A nanobody against a DUF2147 domain, one mutant at a time

The binder covers a run of strands and adjoining loops on a DUF2147 domain-containing protein from Rhodospirillales, a surface that mixes charged, polar and hydrophobic side chains. All structures and binding effects here come from computer modeling, and none has been tested in an experiment.

Target sequence: MRILLLLALLAFPAAAQQRGLAIYDGSWVGMRTLQCRVGGRLQRERVTMTIRNGEVTVPGLLGDPELIGTVDARGEVRLPQFNTFGRGEGTIRGDHFEGEHMNRSRNCLMNYDLRREPAPARR

Starting nanobody: QVQLQESGGGLVQAGGSLRLSCAASGSTSSIYNMGWYRQAPGKQRELVAVIGRRLINYADSVKGRFTISRDNAKNTVYLQMDSLRPEDTAVYYCNAITRAREEGPYWGQGTQVTVSS

Folding the sequences together gives this model.
Amino acid sequence: MRILLLLALLAFPAAAQQRGLAIYDGSWVGMRTLQCRVGGRLQRERVTMTIRNGEVTVPGLLGDPELIGTVDARGEVRLPQFNTFGRGEGTIRGDHFEGEHMNRSRNCLMNYDLRREPAPARR
Amino acid sequence: QVQLQESGGGLVQAGGSLRLSCAASGSTSSIYNMGWYRQAPGKQRELVAVIGRRLINYADSVKGRFTISRDNAKNTVYLQMDSLRPEDTAVYYCNAITRAREEGPYWGQGTQVTVSS
């Protein structure tokens, strides 16, 4: 009985946090900039960040897995660390996302400057 | 459009110090990263240091000796270079990154730093 209550409590905070965040849903498109210690070259690439019901997905670097993160009610986006010591956070204001991330595995300061695309027009 | 102007380069003995400055002009409200790259003869341009909103990235070869800082009110980035070595000899280029829908990245003309033995 107590174990079932603990499981329900753990599920409630995660589900409640994501349930109210559809307001950020969409395709967020723009530039990711890489300034890496090794190789020394500045790179810019077009990426799409997808948000669905508070879950954030963005492509990884150079065939790395997708990054899956969250956005909260304040528009604060957090991207998880997977076997790296990167620090990645960003903020949504209106239809504009700005993010800054240190990718430790590749030693890159990464920036995101993305805007939400309008919903497709009806045909 | 953004224009970048470097200053502070010169000749210095090994172990000495220099401070580079880079002032940005033009559409400066669109800038969110500034930094320094360098190119020695016969080598590719390499990152020295970059400063963003919260994060800084240094090349391993300069860590602990160089310090990047930024004055947003003046749209200026600085590179304090201490304990200079002959291998730090290069042309140093200022760099700015702007928001995605604008042209760029932007580069200065470069300033020569020469470190003698």

Numbering runs sequentially along each chain, without an antibody scheme. Every substitution is in the binder, and each mutant is compared with the parent, the best design so far.

Q: Tyr32 in CDR1 rests on target Asn111. Asn57 in CDR2 touches target Met102 and hydrogen-bonds to the Asn107 backbone, and Pro105 in CDR3 meets target Leu42. Say we introduce Y32R, N57I and P105M. Gain, loss, or no real change in binding?

A: A predicted gain, and this mutant becomes the parent. Arg32 hydrogen-bonds to target Asn111, Ile57 lies against target Met102, Cys108 and Leu109, and Met105 reaches target Gly40 as well as Leu42. Covering more hydrophobic surface probably helps, though no single substitution can take the credit.

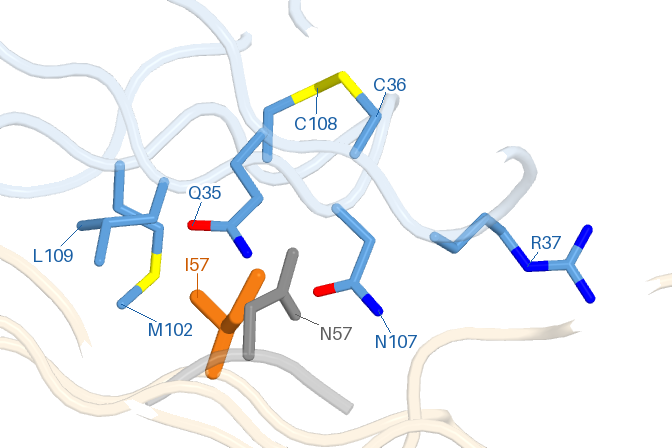
N57I near target Met102, Cys108 and Leu109, with the old side chain gray, the new one orange and target residues blue. Each close-up shows one of several predicted models, with close polar atoms joined by dashes; the text goes by what most predictions agree on, which may be fewer bonds.

Q: Arg32 bonds to target Asn111. In CDR3, Ile97 touches target Gln35 and Leu42, and Glu103 forms a salt bridge with target Arg44. Could R32H, I97V and E103W cost the binder some of its grip?

A: No, the predicted grip tightens, making this the new parent. His32 only grazes target Asn111, and Val97 stays on target Leu42. Trp103 spreads over target Thr33, Asn111 and Asp113, with a backbone hydrogen bond to Arg44. The broad ring may outweigh the lost salt bridge, although its effect is not isolated.

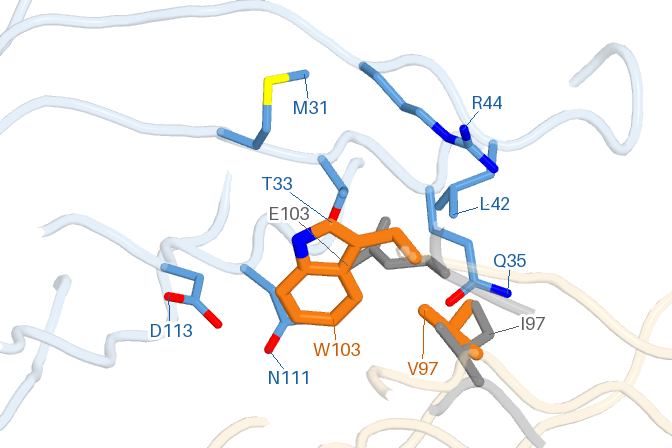
E103W and I97V near target Thr33, Leu42, Arg44, Asn111 and Asp113.

Q: Val50 in CDR2 sits against target Gln35. In what direction, if any, would V50L move binding?

A: Downward, by prediction, so the parent stays. Leu50 adds target Leu109, but binder Leu47 leaves target Cys36 and binder Arg54 loses target Glu76 and Thr91. The longer side chain may nudge its neighbors out of place.

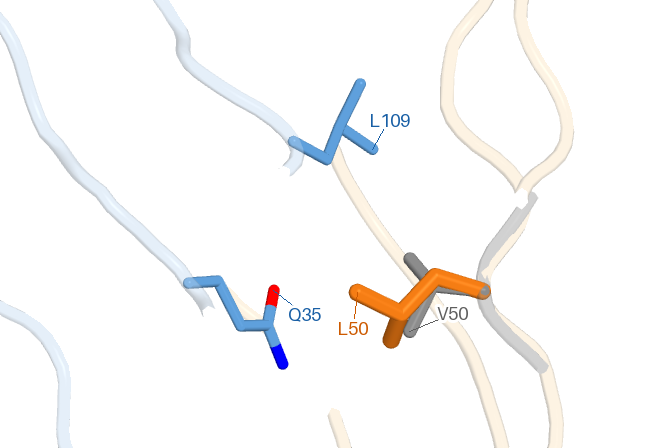
V50L beside target Gln35 and Leu109.

Q: Val50 touches target Gln35, and Trp103 covers target Thr33, Asn111 and Asp113. Arg54 in CDR2 pairs with target Glu76 and Glu89 and hydrogen-bonds to Thr91. True or false: V50T, R54H and W103Y together strengthen binding.

A: False; predicted binding gets weaker. Thr50 hydrogen-bonds to target Gln35, but His54 replaces the salt bridges with a hydrogen bond to target Glu89, and Tyr103 shifts to target Met31 and Arg44. Lost charge pairing and altered ring contacts could both contribute.

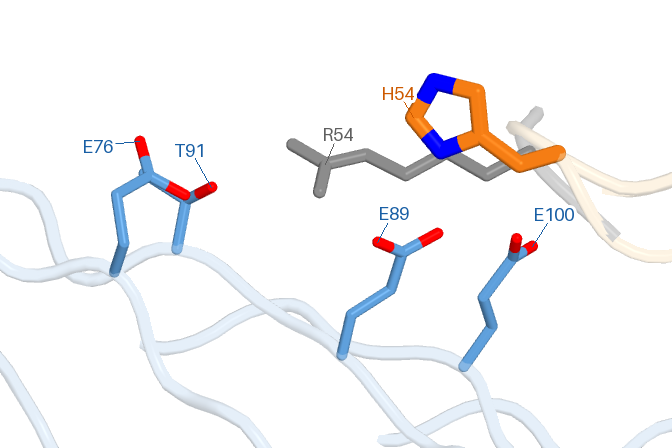
R54H near target Glu76, Glu89, Thr91 and Glu100.

Q: Ile57 lies on target Met102, Cys108 and Leu109, Val97 on target Leu42, and Trp103 across the target's strands. Say we make I57N, V97H and W103E. Gain, loss, or no real change?

A: A large predicted loss. Asn57 gives up target Cys108 and Leu109, His97 hydrogen-bonds to target Thr33, and Glu103 recovers the bridge to target Arg44. The new polar bonds apparently cannot repay the lost packing.

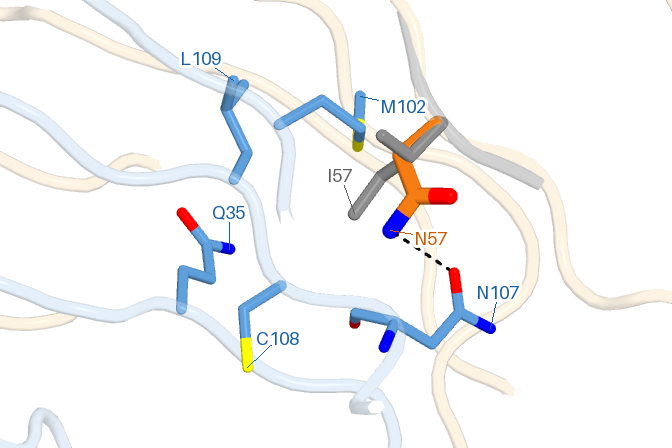
I57N near target Met102, Asn107, Cys108 and Leu109.

Q: Gly52 in CDR2 just brushes target Glu100 and Leu109. Could G52Y cost the binder some of its grip?

A: Yes, the predicted grip loosens greatly, and modeling finds no trustworthy placement for the binder. There is probably no room for a ring where this loop approaches the target.

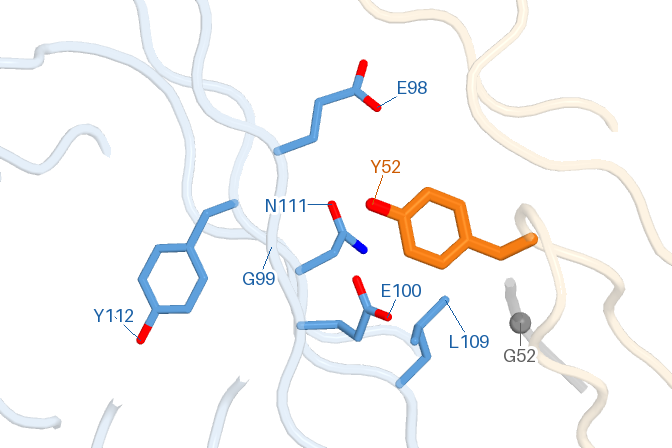
G52Y near target Glu100, Leu109 and Asn111.

Q: Tyr58 in CDR2 makes a backbone hydrogen bond with target Asn107. In what direction, if any, would Y58E move binding?

A: No direction; predicted binding stays about level, and the parent is kept. Glu58 hardly reaches target Asn107, which suggests that neither the ring nor that bond contributes much.

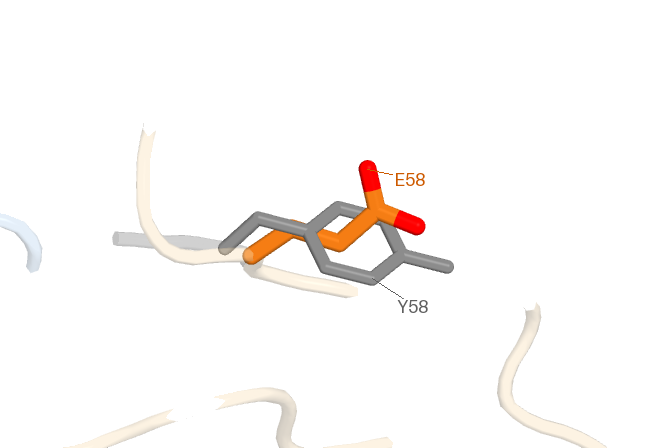
Y58E, with no target residue near enough to draw.

Q: Ile57 covers the patch around target Met102, Trp103 spans target Thr33, Asn111 and Asp113, and Met105 touches target Gln35, Arg41 and Leu42. True or false: I57L, W103E and M105P strengthen binding.

A: False; predicted binding gets much weaker. Leu57 holds its patch and adds target Asn107, but Glu103 keeps only the backbone bond to target Arg44, and Pro105 only target Leu42. The shrunken CDR3 footprint is a likely cause.

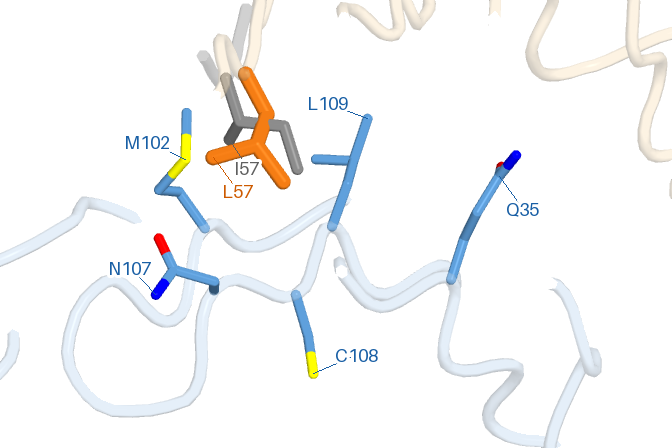
I57L near target Met102, Asn107, Cys108 and Leu109.

Q: Arg53 in CDR2 forms a salt bridge with target Glu98, Ile57 covers the target's Met102 patch, and Val97 touches target Leu42. Say we introduce R53N, I57L and V97Y. Gain, loss, or no real change?

A: A large predicted loss. Asn53 drops the bridge, while Leu57 keeps its patch. Tyr97 reaches target Thr33 and Asn111, and binder Trp103 loses both. The two rings may be competing for one site.

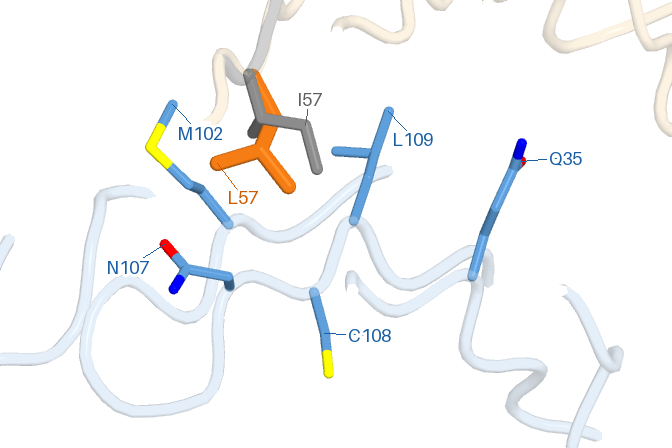
I57L beside target Met102, Cys108 and Leu109.

Q: Val50 meets target Gln35, Trp103 lies across the target's strands, and Gly104 in CDR3 skims target Leu42 and Arg44. Could V50F, W103L and G104Y cost the binder some grip?

A: Yes, the predicted grip loosens sharply, with no reliable binding arrangement. Crowding by the new rings or removal of tryptophan could be responsible, but there are no dependable contacts to check.

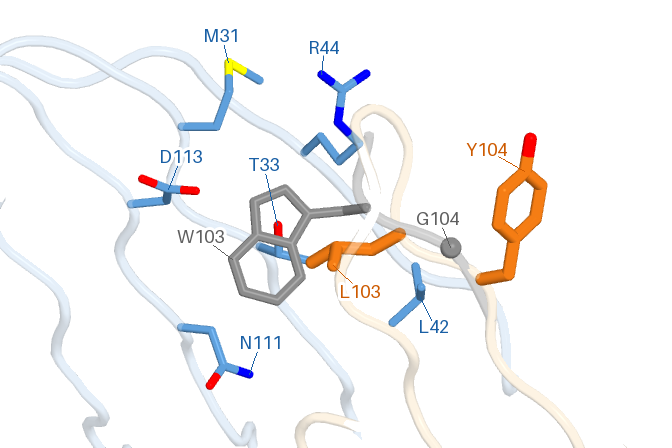
W103L and G104Y near target Thr33, Leu42, Arg44 and Asn111.

Q: His32 grazes target Asn111, Val97 touches target Leu42, and Met105 meets target Gln35, Arg41 and Leu42. In what direction, if any, would H32R, V97H and M105L move binding?

A: Far downward, by prediction. Arg32 takes over the bridge to target Glu98 from binder Arg53, His97 hydrogen-bonds to target Thr33 and Asn111, and Leu105 lets go of target Gln35. Burying a larger, polar ring at 97 may be costly, but the contacts alone do not explain the drop.

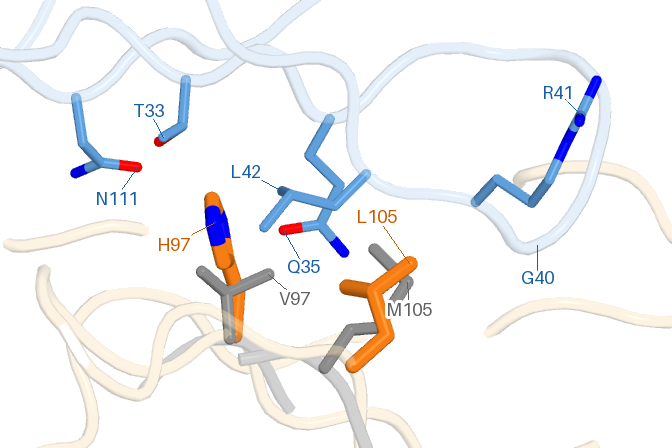
M105L and V97H near target Thr33, Gln35, Arg41, Leu42 and Asn111.

Q: Val97 rests against target Leu42. True or false: V97G strengthens binding.

A: False; predicted binding gets far weaker, and the binder has no convincing position on the target. Removing the side chain probably leaves a cavity and makes the base of CDR3 more flexible.

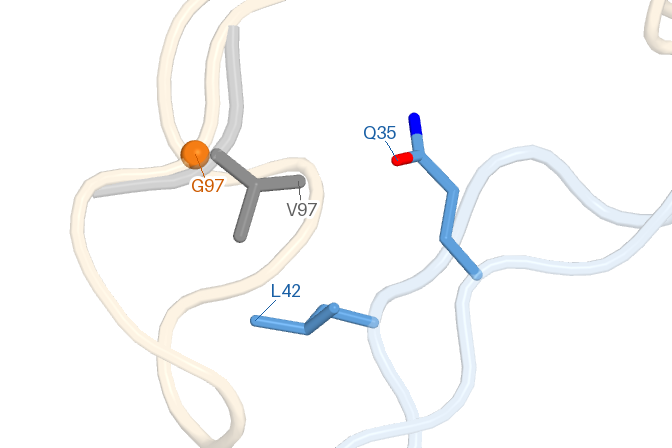
V97G overlaid on the parent's pose, with target Gln35 and Leu42.

Q: Asn33 in CDR1 hydrogen-bonds to target Gln35 and Asn111, Arg53 pairs with target Glu98, and Arg54 with target Glu76 and Glu89. Say we make N33T, R53K and R54N. Gain, loss, or no real change?

A: A large predicted loss. Lys53 preserves its bridge, but Thr33 loses target Asn111, and Asn54 retains only a backbone bond to target Glu100. The shorter, neutral side chain seems poorly suited to this acidic patch, though Thr33 may share the blame.

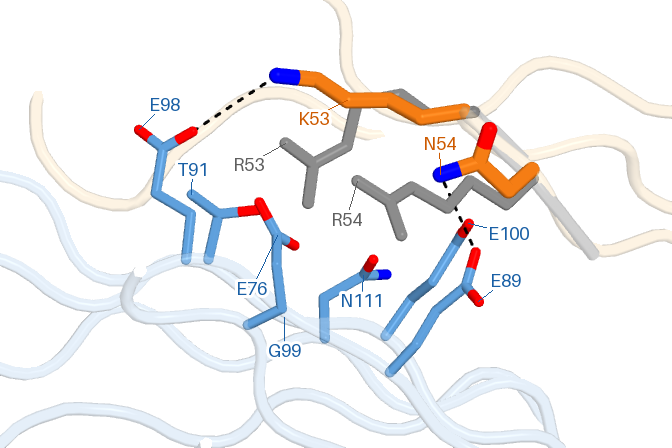
R54N and R53K near target Glu76, Glu89, Glu98 and Glu100.

Q: Arg53 pairs with target Glu98, Ile57 covers target Met102, Cys108 and Leu109, and Trp103 spans target Thr33, Asn111 and Asp113. Could R53N, I57H and W103L cost the binder some grip?

A: Yes, the predicted grip loosens greatly. Asn53 has no bridge, His57 touches only target Met102, and Leu103 only target Arg44. Contact thins at every changed site, so the damage may be shared.

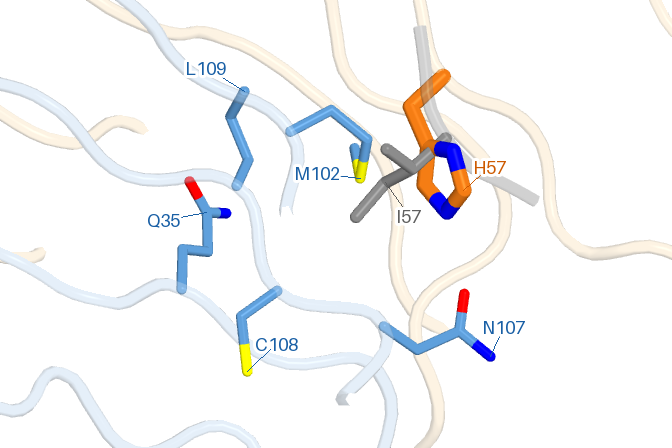
I57H near target Met102, Cys108 and Leu109.

Q: Tyr58 makes a backbone bond with target Asn107, Asn95 in CDR3 hydrogen-bonds to target Gln35, and Gly104 skims target Leu42 and Arg44. In what direction, if any, would Y58Q, N95F and G104E move binding?

A: Downward, by prediction. Gln58 and Glu104 make little contact. Phe95 leans on target Gln35, which loses its hydrogen bonds to binder positions 33, 37 and 95. Disruption of that network is the likeliest reason.

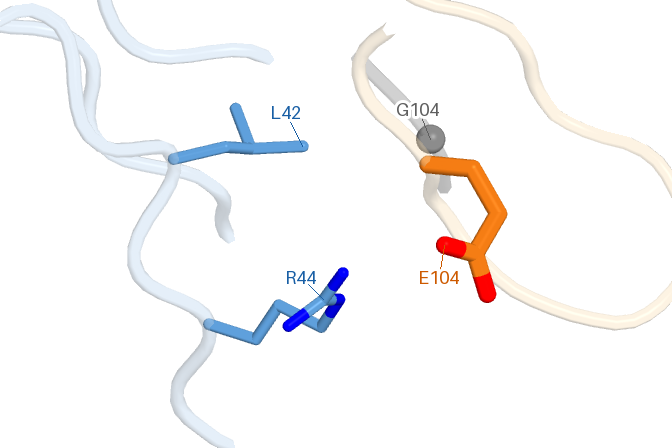
G104E near target Leu42 and Arg44.

Q: Met105 touches target Gln35, Arg41 and Leu42. True or false: M105L strengthens binding.

A: False; predicted binding is essentially unchanged, and the parent stays. Leu105 loses target Gln35 but keeps Arg41 and Leu42, so either hydrophobic side chain appears adequate here.

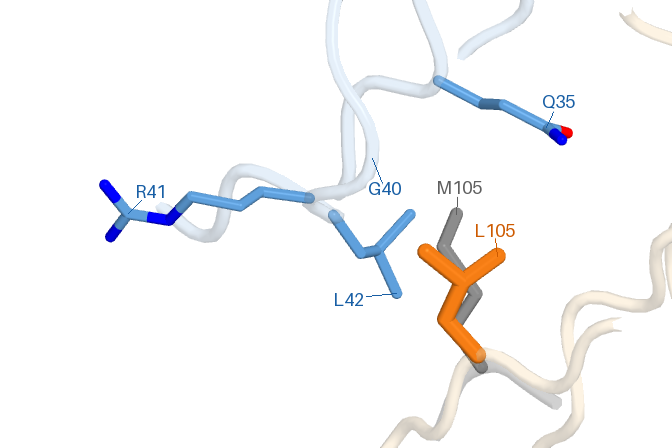
M105L near target Gln35, Arg41 and Leu42.

Q: His32 makes only glancing contact with target Asn111. Say we introduce H32R alone. Gain, loss, or no real change?

A: A predicted gain, and this mutant becomes the parent. Arg32 forms a salt bridge with target Glu98, probably thanks to its reach and positive charge, although binder Arg54 loses target Glu76 and Thr91. With H32R helpful and M105L neutral, V97H becomes the main suspect in the mutant that combined them.

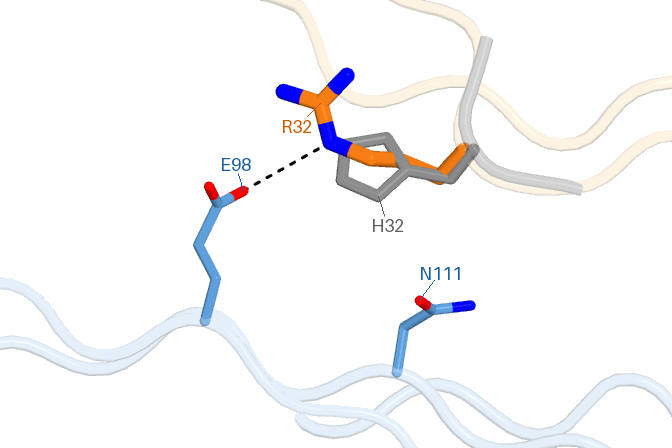
H32R near target Glu98 and Asn111.

Q: Asn33 bonds to target Gln35 and Asn111. Trp103 now covers target Met31 too, and Met105 meets target Gln35, Arg41 and Leu42. Could N33V, W103E and M105P cost the binder some grip?

A: Yes, the predicted grip loosens severely. Val33 touches target Leu109 but its side chain cannot hydrogen-bond, Glu103 scarcely reaches target Arg44, and Pro105 keeps only target Leu42. Polar anchoring and packing probably suffer together.

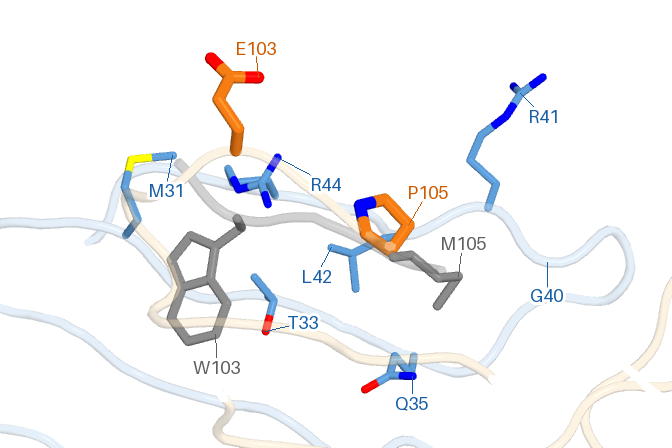
W103E and M105P near target Met31, Thr33, Arg41, Leu42 and Arg44.

Q: Gly52 brushes target Glu100 and Leu109, Arg53 makes a backbone bond with target Glu100, and Trp103 covers target Met31, Thr33, Asn111 and Asp113. In what direction, if any, would G52A, R53F and W103K move binding?

A: Far downward, by prediction. Ala52 and Phe53 keep the old contacts, but Lys103 finds no lasting partner. Losing the ring is the most visible explanation, though the other substitutions may contribute.

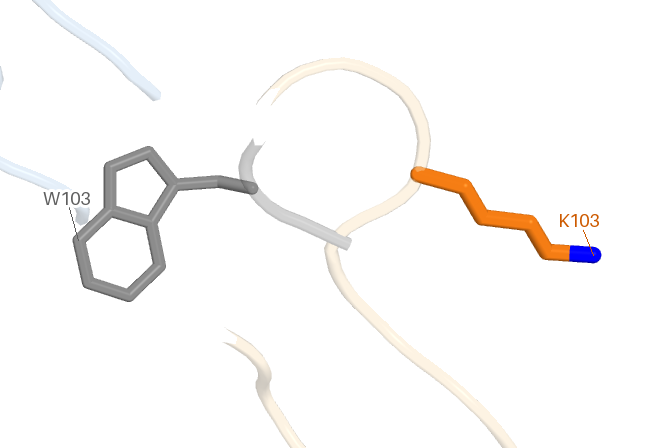
W103K, with the parent overlaid on the mutant's pose and no target residue near enough to draw.

The best design is the parent obtained with H32R alone. It differs from the start by Y32R, N57I, I97V, E103W and P105M, has a confidently modeled interface, and is predicted to bind far better.

Final nanobody: QVQLQESGGGLVQAGGSLRLSCAASGSTSSIRNMGWYRQAPGKQRELVAVIGRRLIIYADSVKGRFTISRDNAKNTVYLQMDSLRPEDTAVYYCNAVTRAREWGMYWGQGTQVTVSS

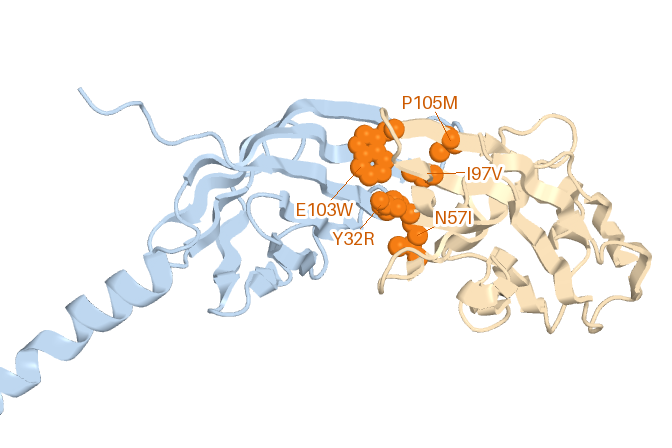
The final complex, with the target pale blue, the binder pale orange and side chains changed from the start as orange spheres.

On this target, the predictions favor hydrophobic packing alongside well-placed polar bonds. They favor tryptophan at binder position 103 over target Met31, Thr33, Asn111 and Asp113, and isoleucine at 57 beside binder Leu55 on the target's Met102 and Leu109 patch, although both were only ever changed alongside other positions. Target Leu42 is best served by a compact hydrophobic residue at 97, with methionine or leucine at 105. Arginines at 32 and 54 suit target Glu98 and Glu89, while binder Asn33, Tyr37 and Asn95 supply hydrogen bonds to target Gln35. Position 58 looks tolerant. The predictions argue against extra bulk at 50 or 52, glycine or rings at 97, and trading the packing at 57 or 103 for polar contacts.